Engineer: The target is the sensor histidine kinase RcsC from Bacteroidota, possibly just one domain of it: MRELLFTDFSSSSGGKIYNWAGKTILIAEDTDCSFLYLKTVLRNTAASILWASTGQEAINLVREHKEIDVILMDINMPGISGFEATVGIHSIRPSIPVIAQTAYVHDNEVELCYASGCIDYIPKPIDKNLLLEKLSVFLGAGVPKPQKEISG

The starting binder is a nanobody, numbered sequentially along its chain: QVQLQESGGGLVQPGGSLRLSCAASGLTDSIYAMGWFRQAPGKEREFVAMIVPSGGRADYADSVKGRFTISRDNGKNTVYLQMDSLKPEDTAVYYCAANEYDENGRPRLGIYASWGQGTQVTVSS

Predicted structure:
Amino acid sequence: MRELLFTDFSSSSGGKIYNWAGKTILIAEDTDCSFLYLKTVLRNTAASILWASTGQEAINLVREHKEIDVILMDINMPGISGFEATVGIHSIRPSIPVIAQTAYVHDNEVELCYASGCIDYIPKPIDKNLLLEKLSVFLGAGVPKPQKEISG
Amino acid sequence: QVQLQESGGGLVQPGGSLRLSCAASGLTDSIYAMGWFRQAPGKEREFVAMIVPSGGRADYADSVKGRFTISRDNGKNTVYLQMDSLKPEDTAVYYCAANEYDENGRPRLGIYASWGQGTQVTVSS
Repeated sequence: MRELLFTDFSSSSGGKIYNWAGKTILIAEDTDCSFLYLKTVLRNTAASILWASTGQEAINLVREHKEIDVILMDINMPGISGFEATVGIHSIRPSIPVIAQTAYVHDNEVELCYASGCIDYIPKPIDKNLLLEKLSVFLGAGVPKPQKEISG
Repeated sequence: QVQLQESGGGLVQPGGSLRLSCAASGLTDSIYAMGWFRQAPGKEREFVAMIVPSGGRADYADSVKGRFTISRDNGKNTVYLQMDSLKPEDTAVYYCAANEYDENGRPRLGIYASWGQGTQVTVSS
């Protein structure tokens, strides 16, 4: 009977380490599963995470929390759209960068993201490394992971 | 700089219609998107609708979807807000606003930079 070796996934983490201690990310995402995925992607960054499950909740959290550094906004939430939410957020604090999460990358959807005030977008399904790269613009550059593997 | 002038406000009965206009002048080539906002007495200014130059793609506040329609004329210097099935809750001063390109061809971050002086819409029962 042949023994199977398990592949270590640590080398697939994109090759960078991010330290965002003292930074706060607001995630606007209407489903627990999607939010949990994003929280897991961000777990080793030391960033503080706030969660809004509706666009209106995202606006309310911006009003209550001056420490928010960046918002990851799902455009397609029930109730008010992520576009309306982004406009509302910027009426309160125009300087907060908002990155749209969008299922549609056609020119019209991207134009509407920018017209609402988003600084950038990320297509769904969200790629972990692309997300970290886009957030790093606002939260701090990553450093290369040590390339040398310590054996035994 | 861009200057915006609203017109078309007035008094209307519930269920009625109004059409607002916003004429843009000045450096209008810098305009990326135009929109309408409103402010009722004692309340914060809120988003109503916006329209982008390519294809006339628009977005609306949830409270006005299906009742209001934003459009642009062929000259791209005038934006309209057709308001149908008006309710007393729509009573407000309506402001036209413009978002402008930065030097990289993107909307300025988070800012509708140019605003009109507003036009009053009153829906009285």

Where does it sit?

Analyst: On a helical surface that includes the target's Phe83, Glu84, Val87 and Glu111 to Ser116, with neighbouring loops. All three CDRs and part of the framework take part. Every structure and outcome here is a computed prediction, not an experimental measurement. Each mutant is compared with the parent, meaning the best design so far.

Engineer: What does Pro107Met do in CDR3?

Analyst: It lowers predicted affinity. The binder's proline rests against target Tyr114, whereas the mutant has no reliably placed complex. A flexible methionine may give up both that compact fit and proline's restraint on the loop.

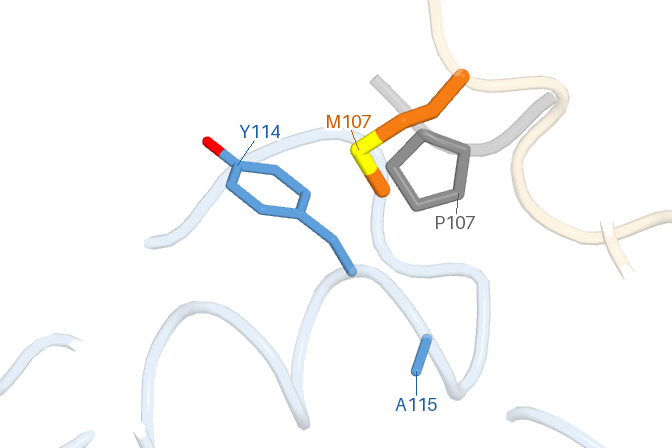
Pro107Met near target Tyr114 and Ala115, with the old side chain gray, the new one orange and target residues blue. Here and below, any dashes link polar atoms that lie close in one sampled model; the text follows the consensus of the predictions, so the two can differ.

Engineer: And Pro107Thr/Leu109Ile, both in CDR3?

Analyst: That scores below the parent. The original residues lie against target Tyr114 and Ile119 respectively, and the mutant's placement is uncertain. Losing the proline is a plausible cause, but the two substitutions can't be separated.

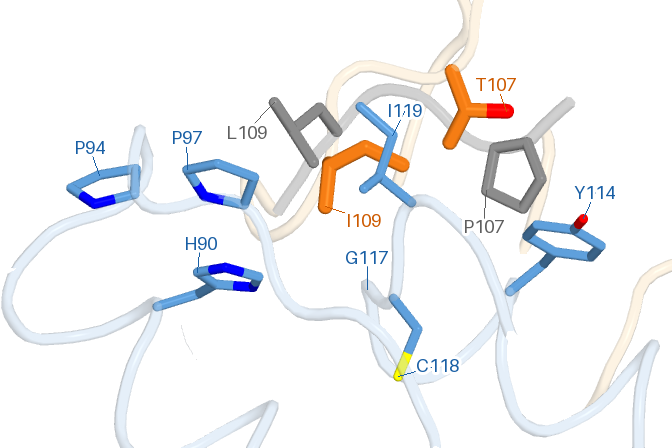
Pro107Thr/Leu109Ile with target Tyr114, Ile119 and nearby residues.

Engineer: What about Arg57Ala in CDR2?

Analyst: Predicted affinity is higher, and this becomes the parent. Arginine forms a salt bridge with target Glu109 and touches target Leu112. Alanine gives up the bridge, keeps the leucine contact and adds target Asn108. An exposed salt bridge often earns little against competing water, so a small side chain may simply fit better.

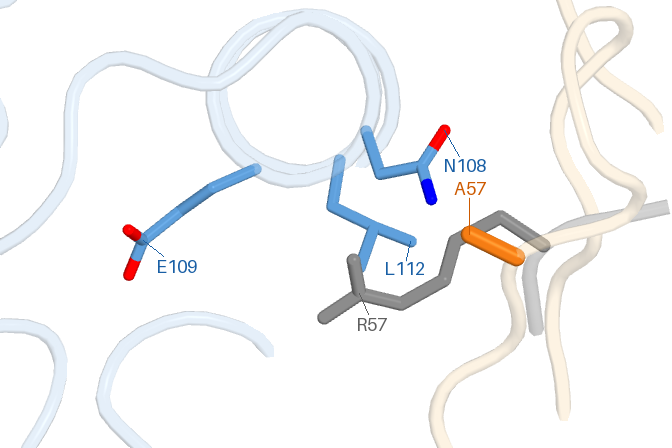
Arg57Ala beside target Asn108, Glu109 and Leu112.

Engineer: How does Ala57Arg/Ala58Thr fare?

Analyst: It falls far below the parent. Binder Ala57 sits against target Asn108 and Leu112, while binder Ala58 only grazes that leucine; the mutant finds no dependable pose. Restoring arginine undoes a gain, but the starting design does dock with it, so threonine probably contributes too.

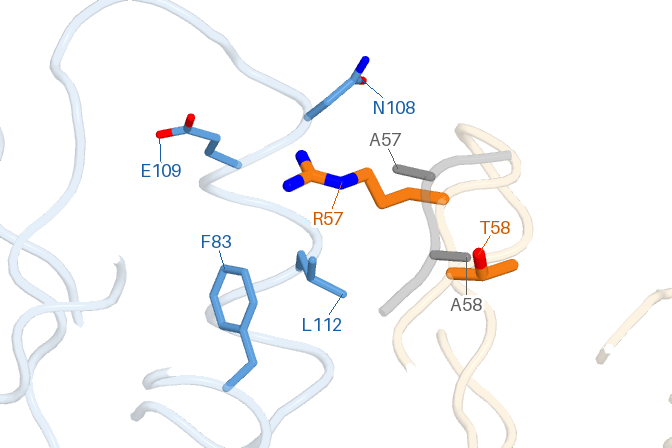
Ala57Arg/Ala58Thr with target Phe83, Asn108, Glu109 and Leu112.

Engineer: Suppose CDR2 and CDR3 change together, in Ala58Val/Tyr112Lys.

Analyst: Predicted affinity is much lower. In the parent, binder Tyr112 hydrogen-bonds to the backbone of target Ala115, and binder Ala58 is at the edge of the interface. The mutant's pose is unresolved. Either the loss of the tyrosine or a branched residue at 58 could be responsible.

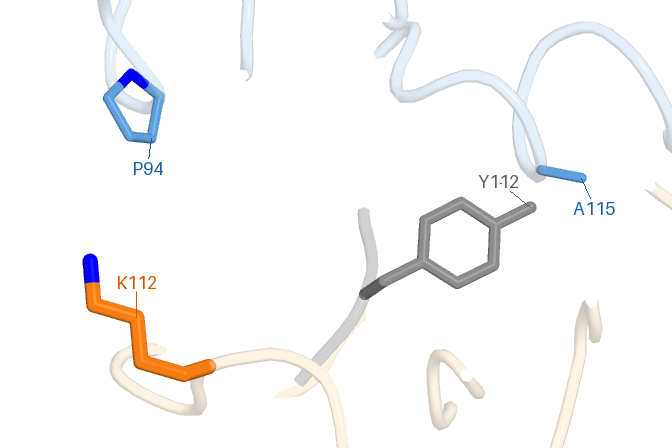
The Tyr112Lys substitution near target Pro94 and Ala115.

Engineer: What comes of Ala57Trp?

Analyst: A score far below the parent's. Alanine's fit against target Asn108 and Leu112 gives way to an uncertain complex. With alanine also outscoring arginine, I infer that this spot favors a small side chain and accommodates a large rigid ring especially poorly.

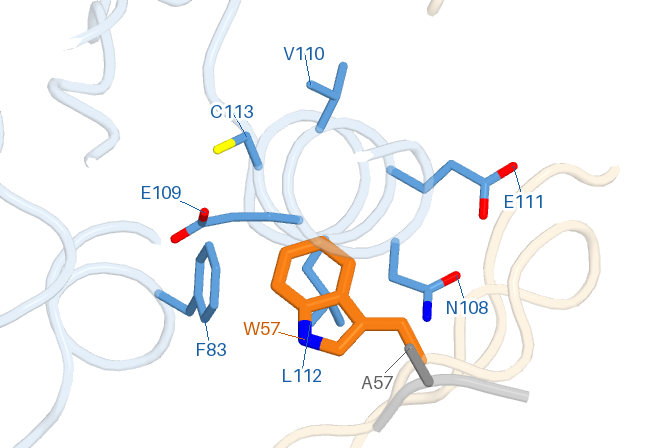
Ala57Trp with target Phe83 and the stretch from Asn108 to Cys113.

Engineer: And Asn99Lys, at the base of CDR3?

Analyst: This scores above the parent and is carried forward. Asparagine hydrogen-bonds to the backbone of target Ala115; lysine leans on that alanine instead, and binder Ile111 gains contact with target His90. Lysine's long hydrocarbon stem may offer useful packing and help the loop settle. No new salt bridge appears.

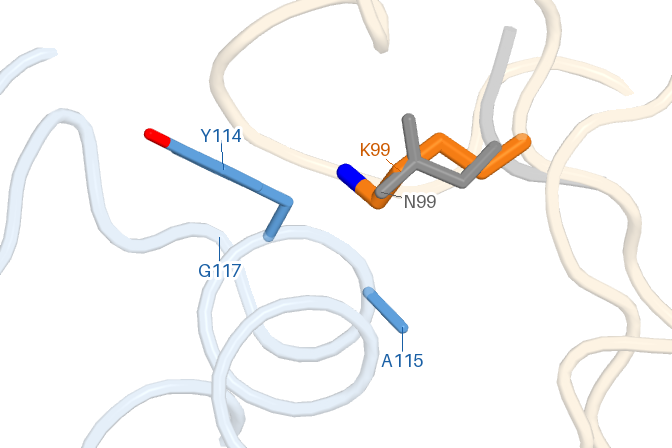
Asn99Lys near target Tyr114, Ala115 and Gly117.

Engineer: What happens with Val52Asn/Gly110Ser?

Analyst: Predicted affinity drops sharply. Val52 in CDR2 lies against target Glu111, and Gly110 in CDR3 skims target His90, Pro94 and Gly117. The mutant can't be placed with confidence. Making the valine polar could spoil its packing, or serine could crowd CDR3, but neither effect is isolated.

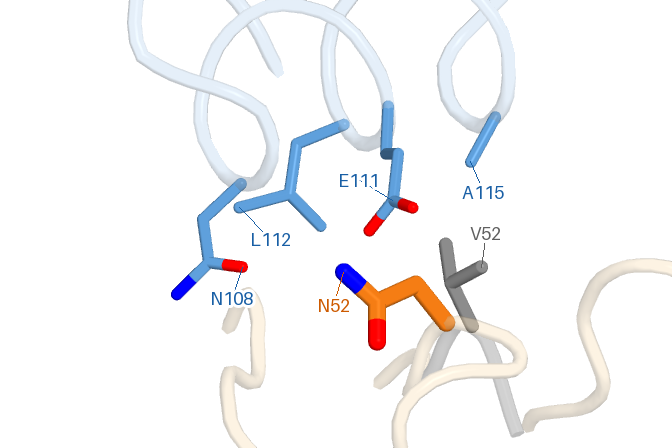
The Val52Asn substitution among target Asn108, Glu111, Leu112 and Ala115.

Engineer: How about Asp59Ala in CDR2?

Analyst: It scores about level with the parent, which stays. Aspartate hydrogen-bonds to target Ser81 and touches target Phe83 and Leu112. Alanine retains only Phe83, while binder Ser54 gains a hydrogen bond to target Glu111. The aspartate's bond seems dispensable, or its loss is offset.

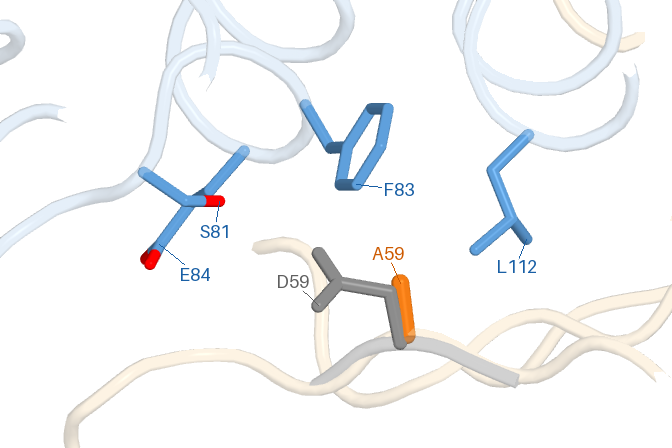
Asp59Ala with target Ser81, Phe83, Glu84 and Leu112.

Engineer: And Asp59Leu?

Analyst: Here predicted affinity is far lower. In place of aspartate's contacts with target Ser81, Phe83 and Leu112, there is no settled pose. Since alanine is tolerated, the missing hydrogen bond is an unlikely explanation. Leucine's bulkier nonpolar end probably fits badly, despite the hydrophobic neighbours.

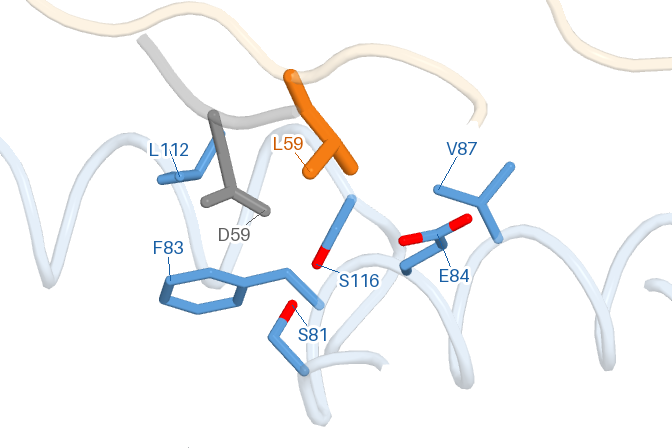
Asp59Leu surrounded by target Ser81, Phe83, Glu84, Val87, Leu112 and Ser116.

Engineer: What does Tyr112Asp give in CDR3?

Analyst: It lands well below the parent. Tyrosine's hydrogen bond to the backbone of target Ala115 disappears, and aspartate makes no lasting contact. Binder Tyr32 also shifts its hydrogen bond from the backbone of target Glu111 to that of Tyr114, and binder Ser54 bonds to target Glu111. Aspartate presumably has neither the reach nor the ring to stand in for tyrosine.

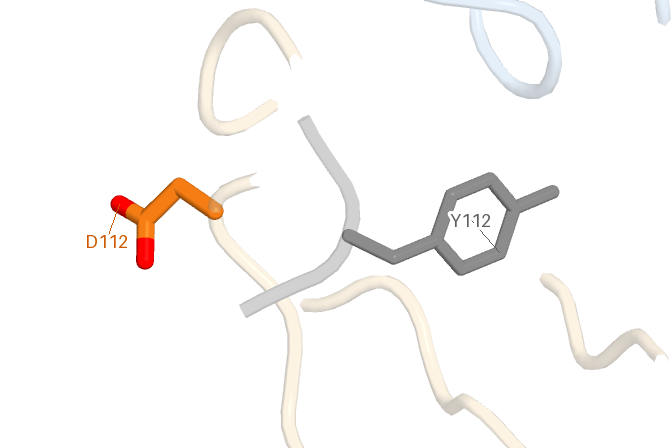
Tyr112Asp, with no target residue close enough to be drawn.

Engineer: What about Gly110Phe?

Analyst: Predicted affinity is much lower than the parent's. Glycine passes lightly over target His90, Pro94 and Gly117, and with phenylalanine the docking becomes unreliable. A light contact need not mean spare room: the backbone may run too close to the target for a ring to fit.

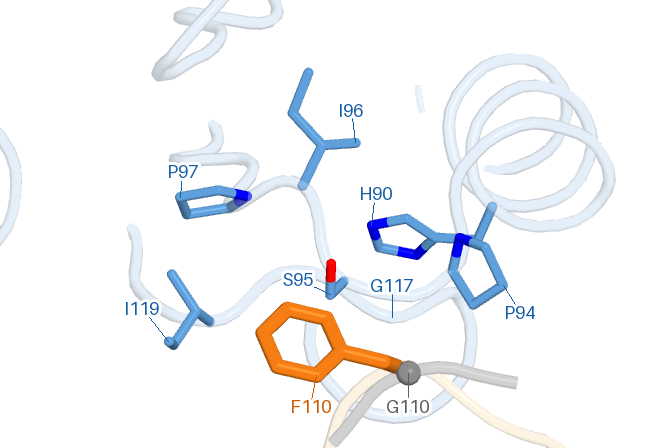
Gly110Phe near target His90, Pro94, Gly117 and Ile119.

Engineer: How does Ser54Asn in CDR2 compare?

Analyst: It scores far below the parent. Serine only brushes target Glu111 in this parent, yet the mutant has no trustworthy pose. The contacts don't explain a loss that large.

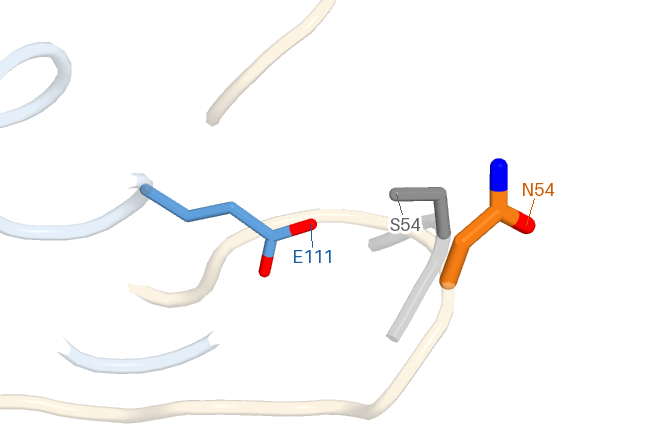
Ser54Asn beside target Glu111.

Engineer: And next door, Gly55Ser?

Analyst: Predicted affinity rises, making this the new parent. Glycine has no persistent contact with the target, whereas serine hydrogen-bonds to target Glu111. A short hydroxyl side chain is a natural donor for a carboxylate, and likely adds the bond without crowding the loop.

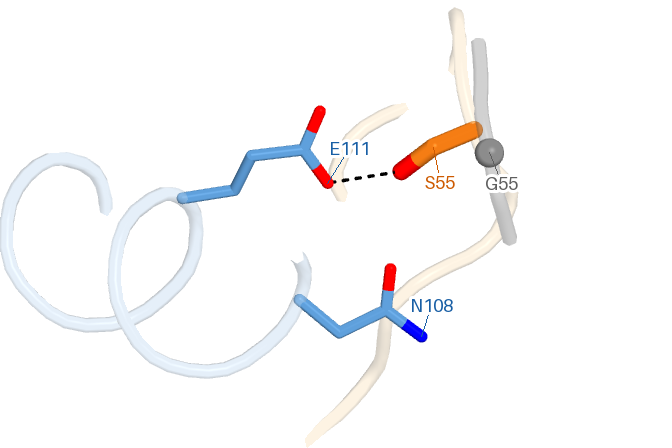
Gly55Ser with target Asn108 and Glu111.

Engineer: What follows from Ser55Leu?

Analyst: The mutant scores far below the parent. Serine's bond to target Glu111 is replaced by an uncertain pose. Glycine docks without that bond, so leucine probably does additional harm by putting nonpolar bulk beside a charged group.

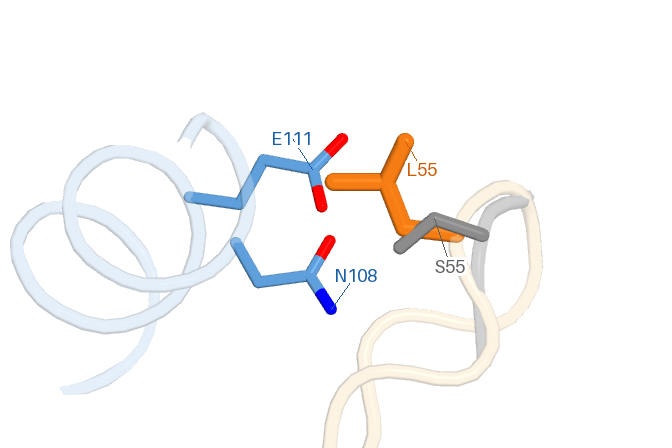
Ser55Leu next to target Asn108 and Glu111.

Engineer: What about Leu109Pro/Ile111Pro in CDR3?

Analyst: This pair has higher predicted affinity and is kept. The prolines preserve their predecessors' contacts, binder 109 with target Ile119 and binder 111 with target His90 and Pro94. Between them, binder Gly110 gains a backbone-to-backbone hydrogen bond with target Gly117. The rings may hold the loop in a shape suited to that bond, though neither proline can be credited alone.

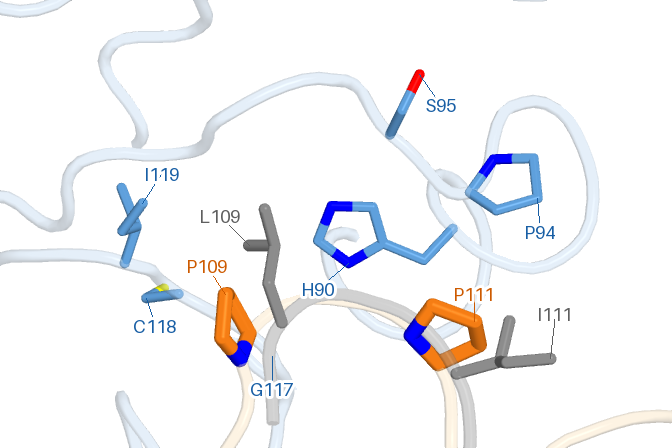
Leu109Pro/Ile111Pro with target His90, Pro94, Gly117 and Ile119.

Engineer: And Gly110Ala, between those prolines?

Analyst: It scores below the parent. Glycine's backbone bond to target Gly117 is lost, and alanine has no stable contact of its own. Even a methyl group may block the close approach, or the turn may need backbone angles that favor glycine. Either would fit the phenylalanine result.

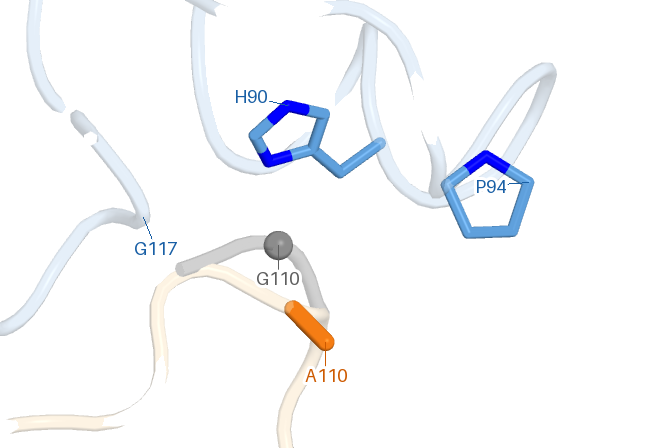
Gly110Ala near target His90, Pro94 and Gly117.

Engineer: What does Tyr112Arg do?

Analyst: It leaves predicted affinity far lower. Tyrosine both rests on target Ala115 and hydrogen-bonds to its backbone, while the arginine mutant has no clear placement. Arginine has length and donors, so, taken with aspartate, this suggests that the uncharged aromatic shape matters.

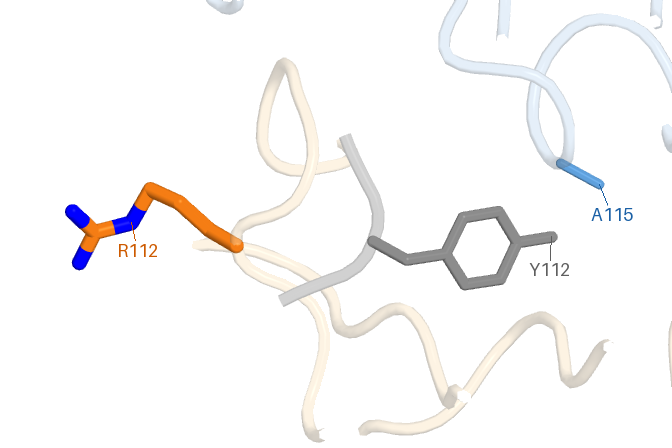
Tyr112Arg beside target Ala115.

Engineer: Which design comes out best overall?

Analyst: The one carrying Gly55Ser/Arg57Ala/Asn99Lys/Leu109Pro/Ile111Pro. It scores far above the start, and its interface is confidently predicted. Its sequence is: QVQLQESGGGLVQPGGSLRLSCAASGLTDSIYAMGWFRQAPGKEREFVAMIVPSSGAADYADSVKGRFTISRDNGKNTVYLQMDSLKPEDTAVYYCAAKEYDENGRPRPGPYASWGQGTQVTVSS

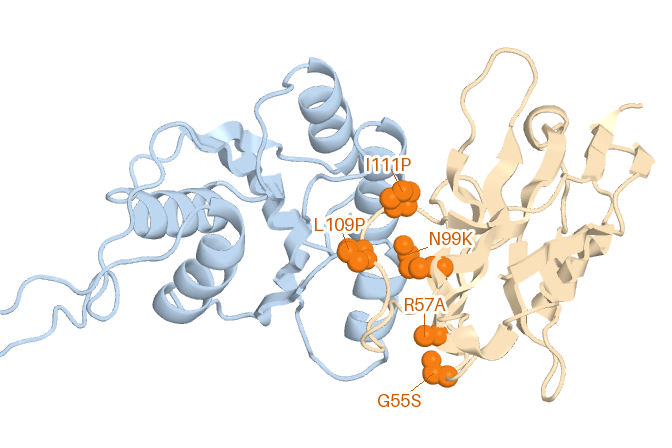
The whole final complex, with the target pale blue, the binder pale orange and side chains that differ from the start as orange spheres.

Engineer: So what does this target want from a binder?

Analyst: The predictions favor close packing around target Ala115, which meets the binder's Tyr32, Ala33, Met50, Lys99 and Tyr112. Tyrosine is preferred at 112 over the charged replacements tried, and lysine over asparagine at 99. In the framework, Phe37 and Phe47 cover target Val87, Glu44 pairs with target Arg63, and Asp62 meets target Ile80 and Glu84, though no mutant tests those positions.

In CDR2, they favor compact side chains: serine at 55 to bond with target Glu111, the original serine at 54, alanine at 57 against target Asn108 and Leu112, and aspartate or alanine at 59. In CDR3, they favor Pro107 on target Tyr114, and Pro109 and Pro111 together around Gly110, whose backbone bonds to target Gly117.

The predictions argue against extra bulk at binder positions 54, 55, 57 and 59, and against replacing Gly110, Pro107 or Tyr112. Substitutions at 52 and 58 appear only in low-scoring pairs, so their individual effects remain open.